Client: My target is the chloroplast ATP synthase epsilon chain from Cyanidium caldarium: MALTVKVITPDRVVWKKTVEEIILPSSTGQLGILMNHAPLLTALDIGVMRARMVNTWVPLVLLGGFAQIDNNLVTIIVSDAEEVKAIDEEEANKLLAASLANMEKAQSNREKIESMQNLRRARARMQAILSLK

The starting design is a 74-residue minibinder: NEDTEVEGSGMTIAQLKKLIARVKKYIALLKKILKTGKKPPTVDMNEDEMKGVVAFAEKLVAKNDKAVAKAKAQ

Computed backbone of the complex, before any changes:
Amino acid sequence: MALTVKVITPDRVVWKKTVEEIILPSSTGQLGILMNHAPLLTALDIGVMRARMVNTWVPLVLLGGFAQIDNNLVTIIVSDAEEVKAIDEEEANKLLAASLANMEKAQSNREKIESMQNLRRARARMQAILSLK
Amino acid sequence: NEDTEVEGSGMTIAQLKKLIARVKKYIALLKKILKTGKKPPTVDMNEDEMKGVVAFAEKLVAKNDKAVAKAKAQ
Repeated sequence: MALTVKVITPDRVVWKKTVEEIILPSSTGQLGILMNHAPLLTALDIGVMRARMVNTWVPLVLLGGFAQIDNNLVTIIVSDAEEVKAIDEEEANKLLAASLANMEKAQSNREKIESMQNLRRARARMQAILSLK
Repeated sequence: NEDTEVEGSGMTIAQLKKLIARVKKYIALLKKILKTGKKPPTVDMNEDEMKGVVAFAEKLVAKNDKAVAKAKAQ
């Protein structure tokens, strides 16, 4: 009774686990996956994935991509991913503050897009950390 | 040698080839949907999302094709 979940970036397999449930940051909201979910291919937003292990929920920060679900295999292919235990909370708070400041400074369309993405990432990192408290 | 782990990926050459083939299948499917306008219910994406996923997936395939070639050369 389990899902096999693989989180893959272009560079590496970030995460490979057997879990009971996974909640994905779909573009339209939170998408919950349990065993025997129907086949699905969906886009993922910048956000927090949560996976239920036997004893705990484990969050993972995802920086956008897509997921394929079929035959109890969830393949998550994203630009990047971060495990929360590798994130220092004080550093995350500083990056959030810097991201907000950079939003104020952004002038070109490219700078505005980049600063918004950085802010979304910084907020997702903080959300993931706070979810463990 | 198909059981050889590709450096830094956490997957064997065989596993990475299967991933690449599956991603190529997704790319072909999404491109067909974008061309025909006929989207099956198993694809939960709008047109812009499909285009973004295709672009991302093509880069991933290209990078991993190179990684497989490098691992075989060693």

How does it sit?

Consultant: The complexes are modelled and every outcome is predicted from them, so nothing here is measured. Two binder helices lie across the target's strands. The first meets target I8, L41, F66, Q68 and T75, while the second runs from target S27 and A43 over F66 and I77 to P10 and D11. Two binder loops add backbone hydrogen bonds, one to target V13 and the other to target L41.

Client: What does the opening round, Y to V at position 26, do?

Consultant: The design is predicted to bind far better and becomes the running best. In the first helix, tyrosine lies against target F66 and Q68 and hydrogen bonds to Q68. Valine gives up Q68 and touches L41 and F66. A compact nonpolar group probably fits between these hydrophobic residues more comfortably than a long polar ring.

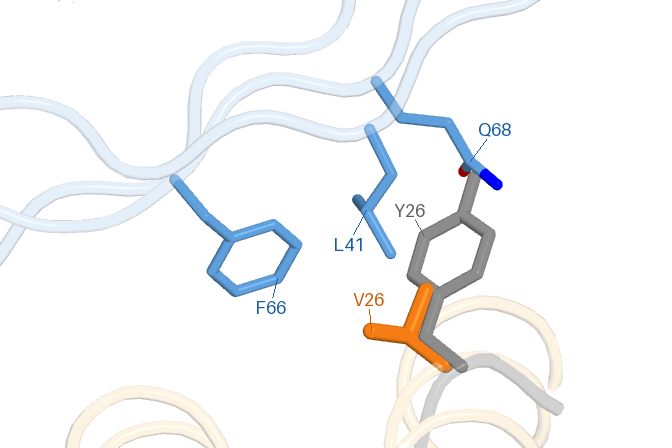
Y to V at position 26 beside target L41, F66 and Q68, with the old side chain gray, the new one orange and target residues blue. Dashes in these pictures mark polar contacts in a single prediction; the text counts only contacts that most of the models share.

Client: With V26 in place, what about M to Y at position 11?

Consultant: It is far inferior by the score, so methionine stays. Both loop residues rest on target V13. Elsewhere, binder T42 leaves target P39, and binder D44 loses a backbone hydrogen bond to target T42 while gaining a bond to T28. The rigid ring may shift how the binder sits.

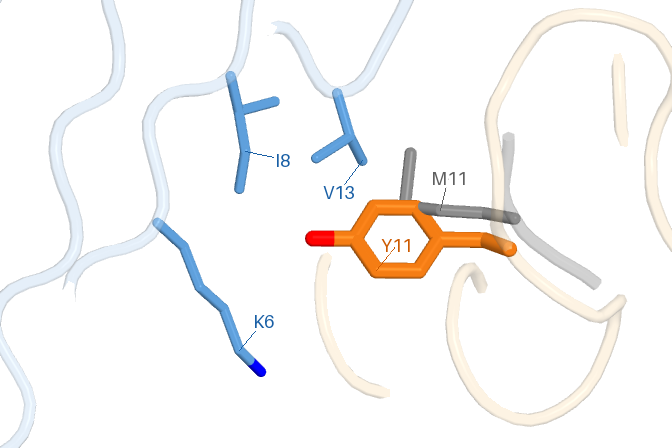
M to Y at position 11, with target K6, I8 and V13.

Client: And M to I at position 11?

Consultant: Predicted binding is about the same, and the running best keeps methionine. Isoleucine preserves the nonpolar contact with target V13, apparently serving equally well.

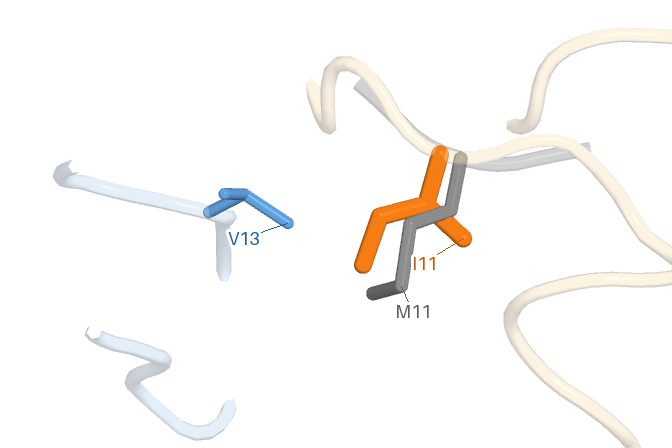
M to I at position 11, next to target V13.

Client: How does L to W at position 29 fare?

Consultant: It is predicted to bind worse and is dropped. This first-helix leucine only grazes target L41. Tryptophan presses against it, but binder V26 loses its own L41 contact, and binder D44 loses a hydrogen bond to target T42. Despite gains elsewhere, the large ring seems to displace a useful neighbor.

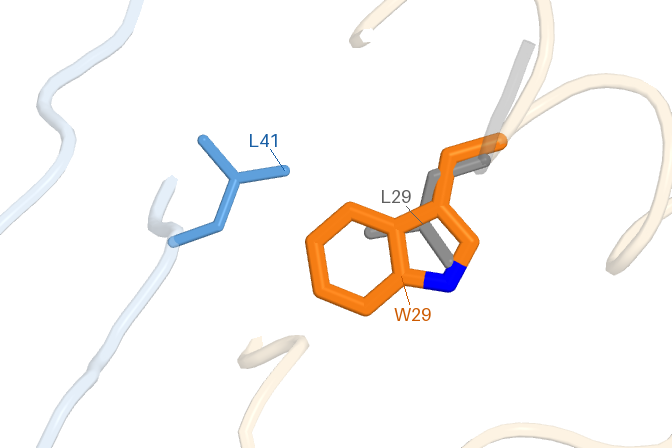
L to W at position 29, beside target L41.

Client: What comes of R to T at position 22?

Consultant: That substitution is far inferior by the score. In the running best, arginine reaches from the first helix to hydrogen bond with target Q68 and T75. The threonine design cannot be placed reliably on the target, so its contacts are unknown. Threonine is plausibly too short to make that bridge, and arginine stays.

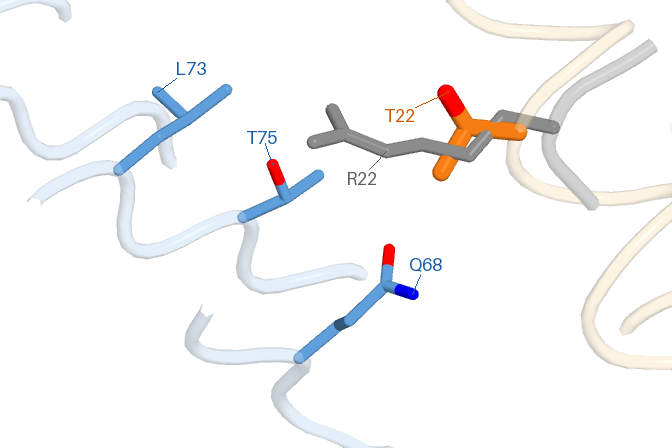
R to T at position 22, with target Q68, L73 and T75.

Client: And M to L at position 45?

Consultant: Much worse binding is predicted, so it is set aside. Either loop residue touches target L41, T42 and A43, but with leucine, binder D44 loses its hydrogen bonds to target T42, and binder R22 its bond to T75. Flexible, unbranched methionine may settle here in a way that keeps those polar partners aligned.

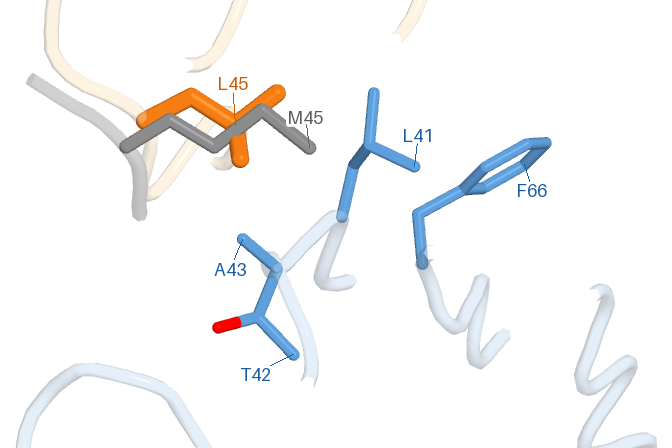
M to L at position 45, among target L41, T42, A43 and F66.

Client: What about M to L at position 11?

Consultant: It is predicted to bind far worse and is not kept. Leucine still touches target V13, while binder D44 loses a backbone hydrogen bond to target T42. The local contacts do not explain why isoleucine is tolerated and leucine is not, but hydrophobicity alone seems insufficient.

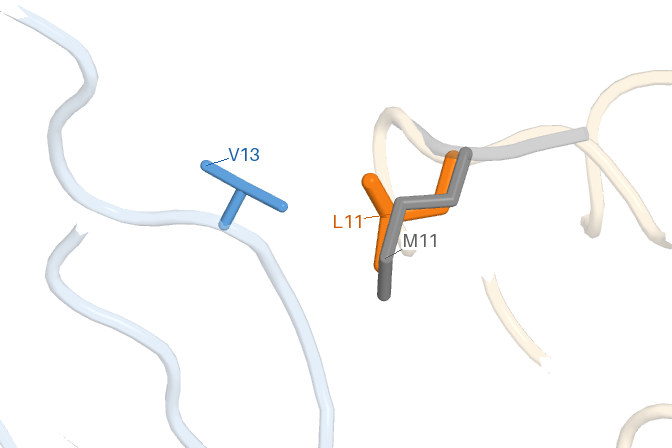
M to L at position 11, next to target V13.

Client: How does the round with K to H at position 63 go?

Consultant: The two are about level by the score, and lysine remains. From the second helix, lysine leans on target P10 and forms a salt bridge with D11. Histidine keeps P10 and hydrogen bonds to D11, which suggests that another polar partner can replace the salt bridge.

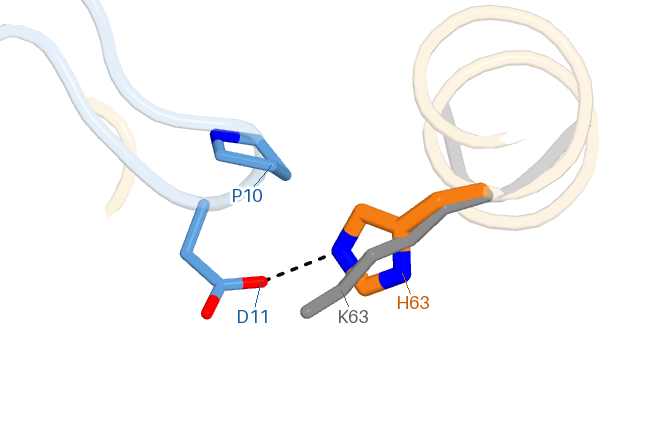
K to H at position 63, with target P10 and D11.

Client: And K to A at position 63?

Consultant: Alanine is far inferior by the score and is discarded. It makes no lasting contact, leaving target P10 and D11 without this partner. Hydrogen bonds from binder S9 to target V13 and from binder N64 to target P10 also disappear, so lysine may steady the surrounding region.

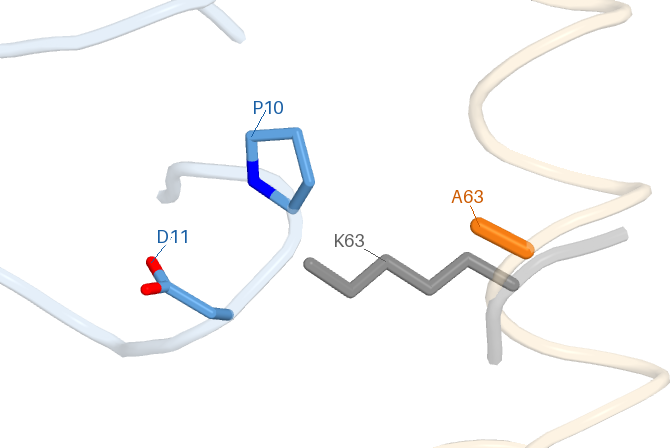
K to A at position 63, with target P10 and D11.

Client: What is the effect of F to M at position 56?

Consultant: Predicted binding is essentially unchanged, and phenylalanine stays. Its ring extends from the second helix over target G65, F66, I77, V78 and S79. Methionine keeps G65, F66 and I77, so covering that part of the patch may matter more than being aromatic.

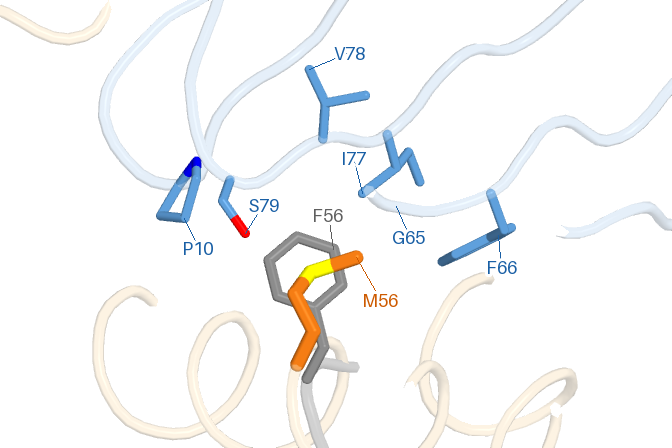
F to M at position 56, with target P10, G65, F66, I77, V78 and S79.

Client: What happens with S to Y at position 9?

Consultant: The design is predicted to bind far worse, so serine stays. Serine's loop backbone pairs with that of target V13. Tyrosine loses this pairing, instead touching target P10 and D11 and hydrogen bonding to the P10 backbone. Binder D44 also loses its bonds to target T42. The new contacts apparently cannot repay the loss of the old ones.

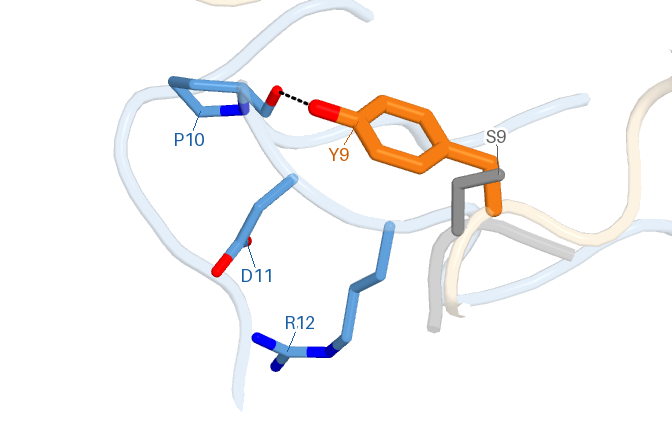
S to Y at position 9, near target P10, D11 and R12.

Client: And S to I at position 9?

Consultant: It is inferior by the score and is left behind. The backbone bond to target V13 survives, though binder D44 loses one to target T42. A branched nonpolar group may be poorly suited beside the target's charged D11 and R12.

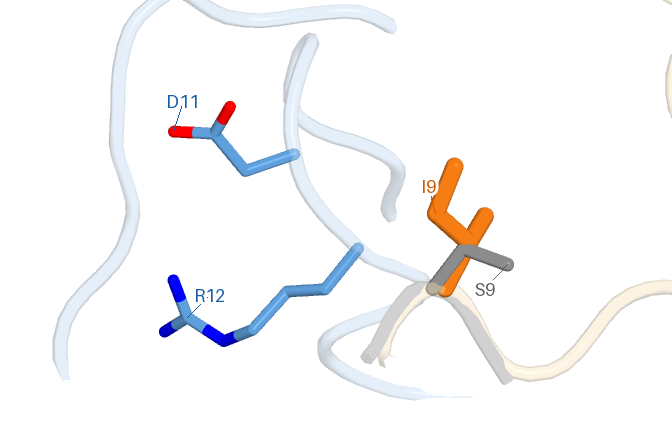
S to I at position 9, near target D11 and R12.

Client: What about S to A at position 9?

Consultant: Alanine is probably inferior by the score, and serine is retained. The pairing with target V13 holds and binder E49 gains contact with target S27, so the contacts do not explain a decline. Serine's small, polar side chain may simply suit this loop.

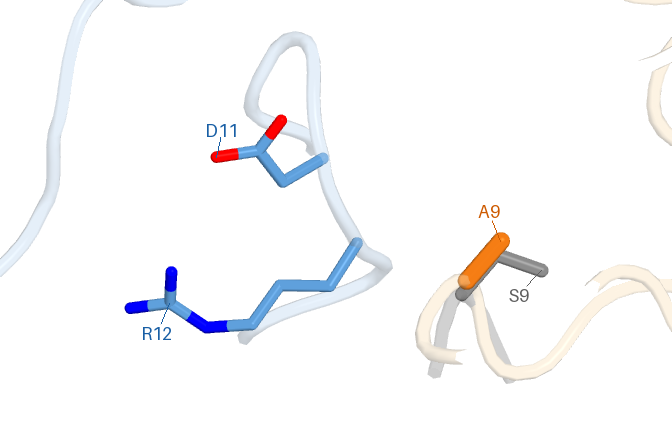
S to A at position 9, near target D11 and R12.

Client: How does K to M at position 63 compare?

Consultant: Predicted binding is far worse, leaving the running best unchanged. Methionine retains target P10 but offers D11 no salt bridge. Taken with histidine and alanine, this suggests that the position needs a polar partner for that carboxylate.

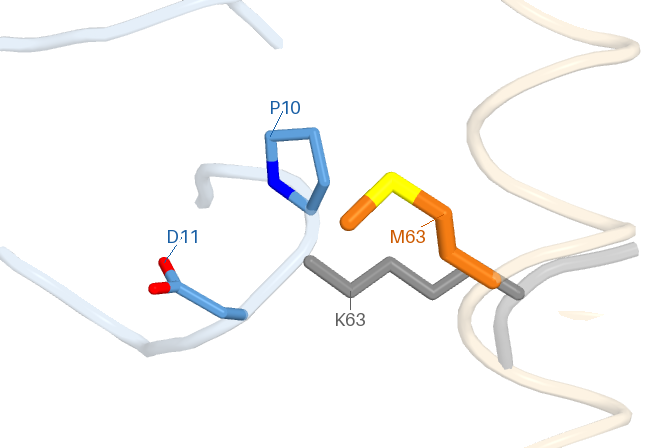
K to M at position 63, with target P10 and D11.

Client: What does T to S at position 42 of the binder do?

Consultant: It is predicted to bind better, and S42 joins the running best. Both loop residues pair with the backbone of target L41, but serine gives up threonine's contact with P39. Removing the methyl group may let the loop lie more easily, although no new contact accounts for the gain.

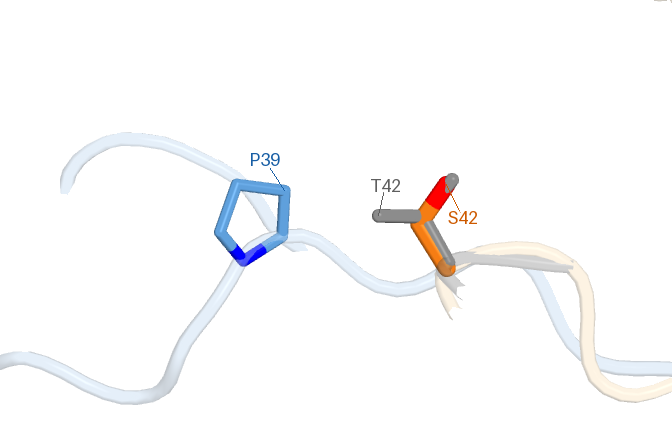
T to S at binder position 42, beside target P39.

Client: With V26 and S42 in place, what about L to W at position 60?

Consultant: Tryptophan is superior by the score and is carried forward. Going into this round, the second-helix leucine touches only target P10. Tryptophan spans I8, P10 and I77 and hydrogen bonds to the T9 backbone, while binder V23 gains contact with target F66. The broad ring likely covers this nonpolar patch more fully, with its NH supplying a donor that leucine lacks.

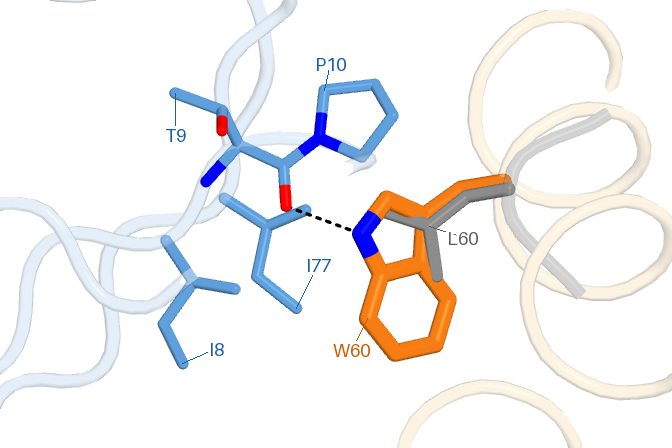
L to W at position 60, among target I8, T9, P10 and I77.

Client: And G to N at position 8?

Consultant: It is predicted to bind about equally well, so glycine stays. Either loop residue only brushes target D11 and R12. Binder W60 loses its contact with target I8, at no evident cost.

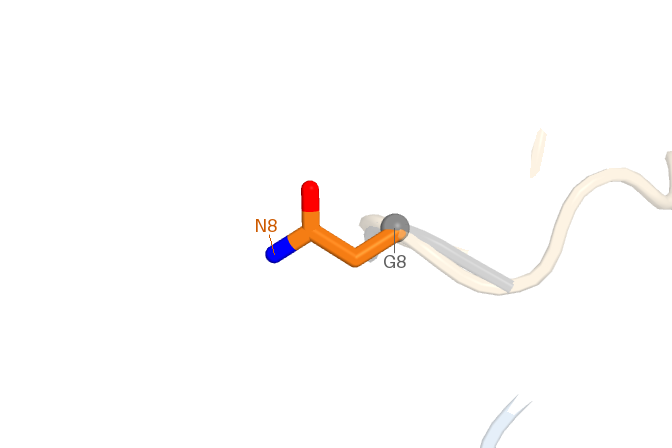
G to N at position 8, with no target residue near enough to be drawn.

Client: What about E to D at position 2?

Consultant: There is little to separate them by the score, and glutamate remains. Neither acidic loop residue holds a contact with the target, which may be why length matters little. Target F66 exchanges a contact with binder V26 for one with binder A57.

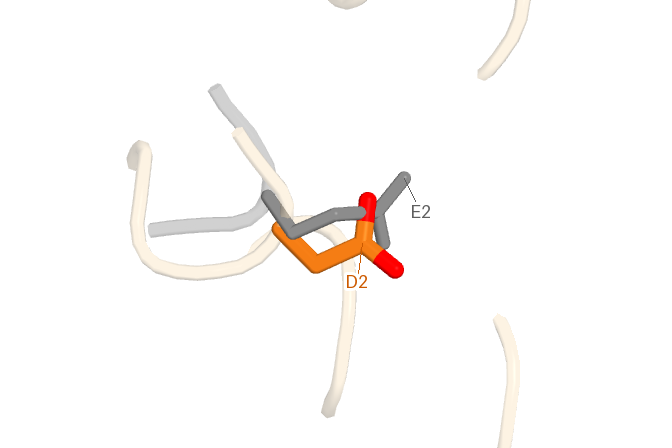
E to D at position 2, with no target residue close enough to appear.

Client: Which design is best overall?

Consultant: It combines Y to V at position 26, T to S at position 42 and L to W at position 60. It is predicted to bind far better than the start, and its interface is modelled with confidence. Its sequence is: NEDTEVEGSGMTIAQLKKLIARVKKVIALLKKILKTGKKPPSVDMNEDEMKGVVAFAEKWVAKNDKAVAKAKAQ

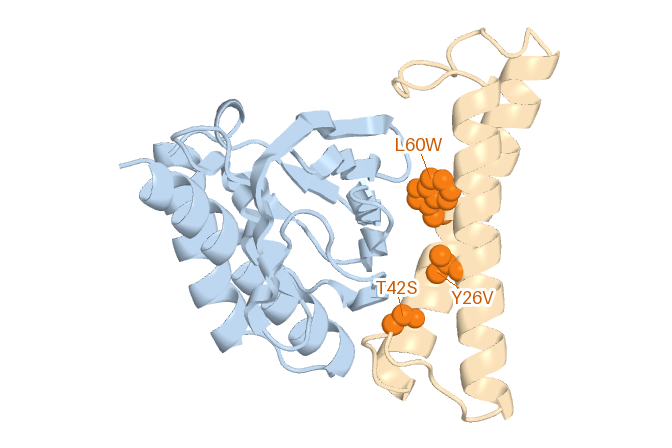
The whole final complex, with the target pale blue, the binder pale orange and the side chains that differ from the start as orange spheres.

Client: So what does this target want from a binder?

Consultant: The predictions favor nonpolar side chains sized to each patch: compact valine at binder position 26 against target L41 and F66, methionine at 45 over target L41 to A43, phenylalanine or methionine at 56 on target F66 and I77, and tryptophan at 60 across target I8, P10 and I77. Position 11 accepts methionine or isoleucine against target V13.

Around these, they favor polar partners: arginine at 22 for target Q68 and T75, and lysine or histidine at 63 for target D11. Small serines suit positions 9 and 42, whose backbones pair with target V13 and L41. Binder D44's bonds to target T42 often disappear in inferior designs, though no round tests that residue directly.

They argue against tyrosine at 9, 11 or 26, isoleucine at 9, leucine at 11 or 45, tryptophan at 29, a short threonine at 22, and a nonpolar residue at 63.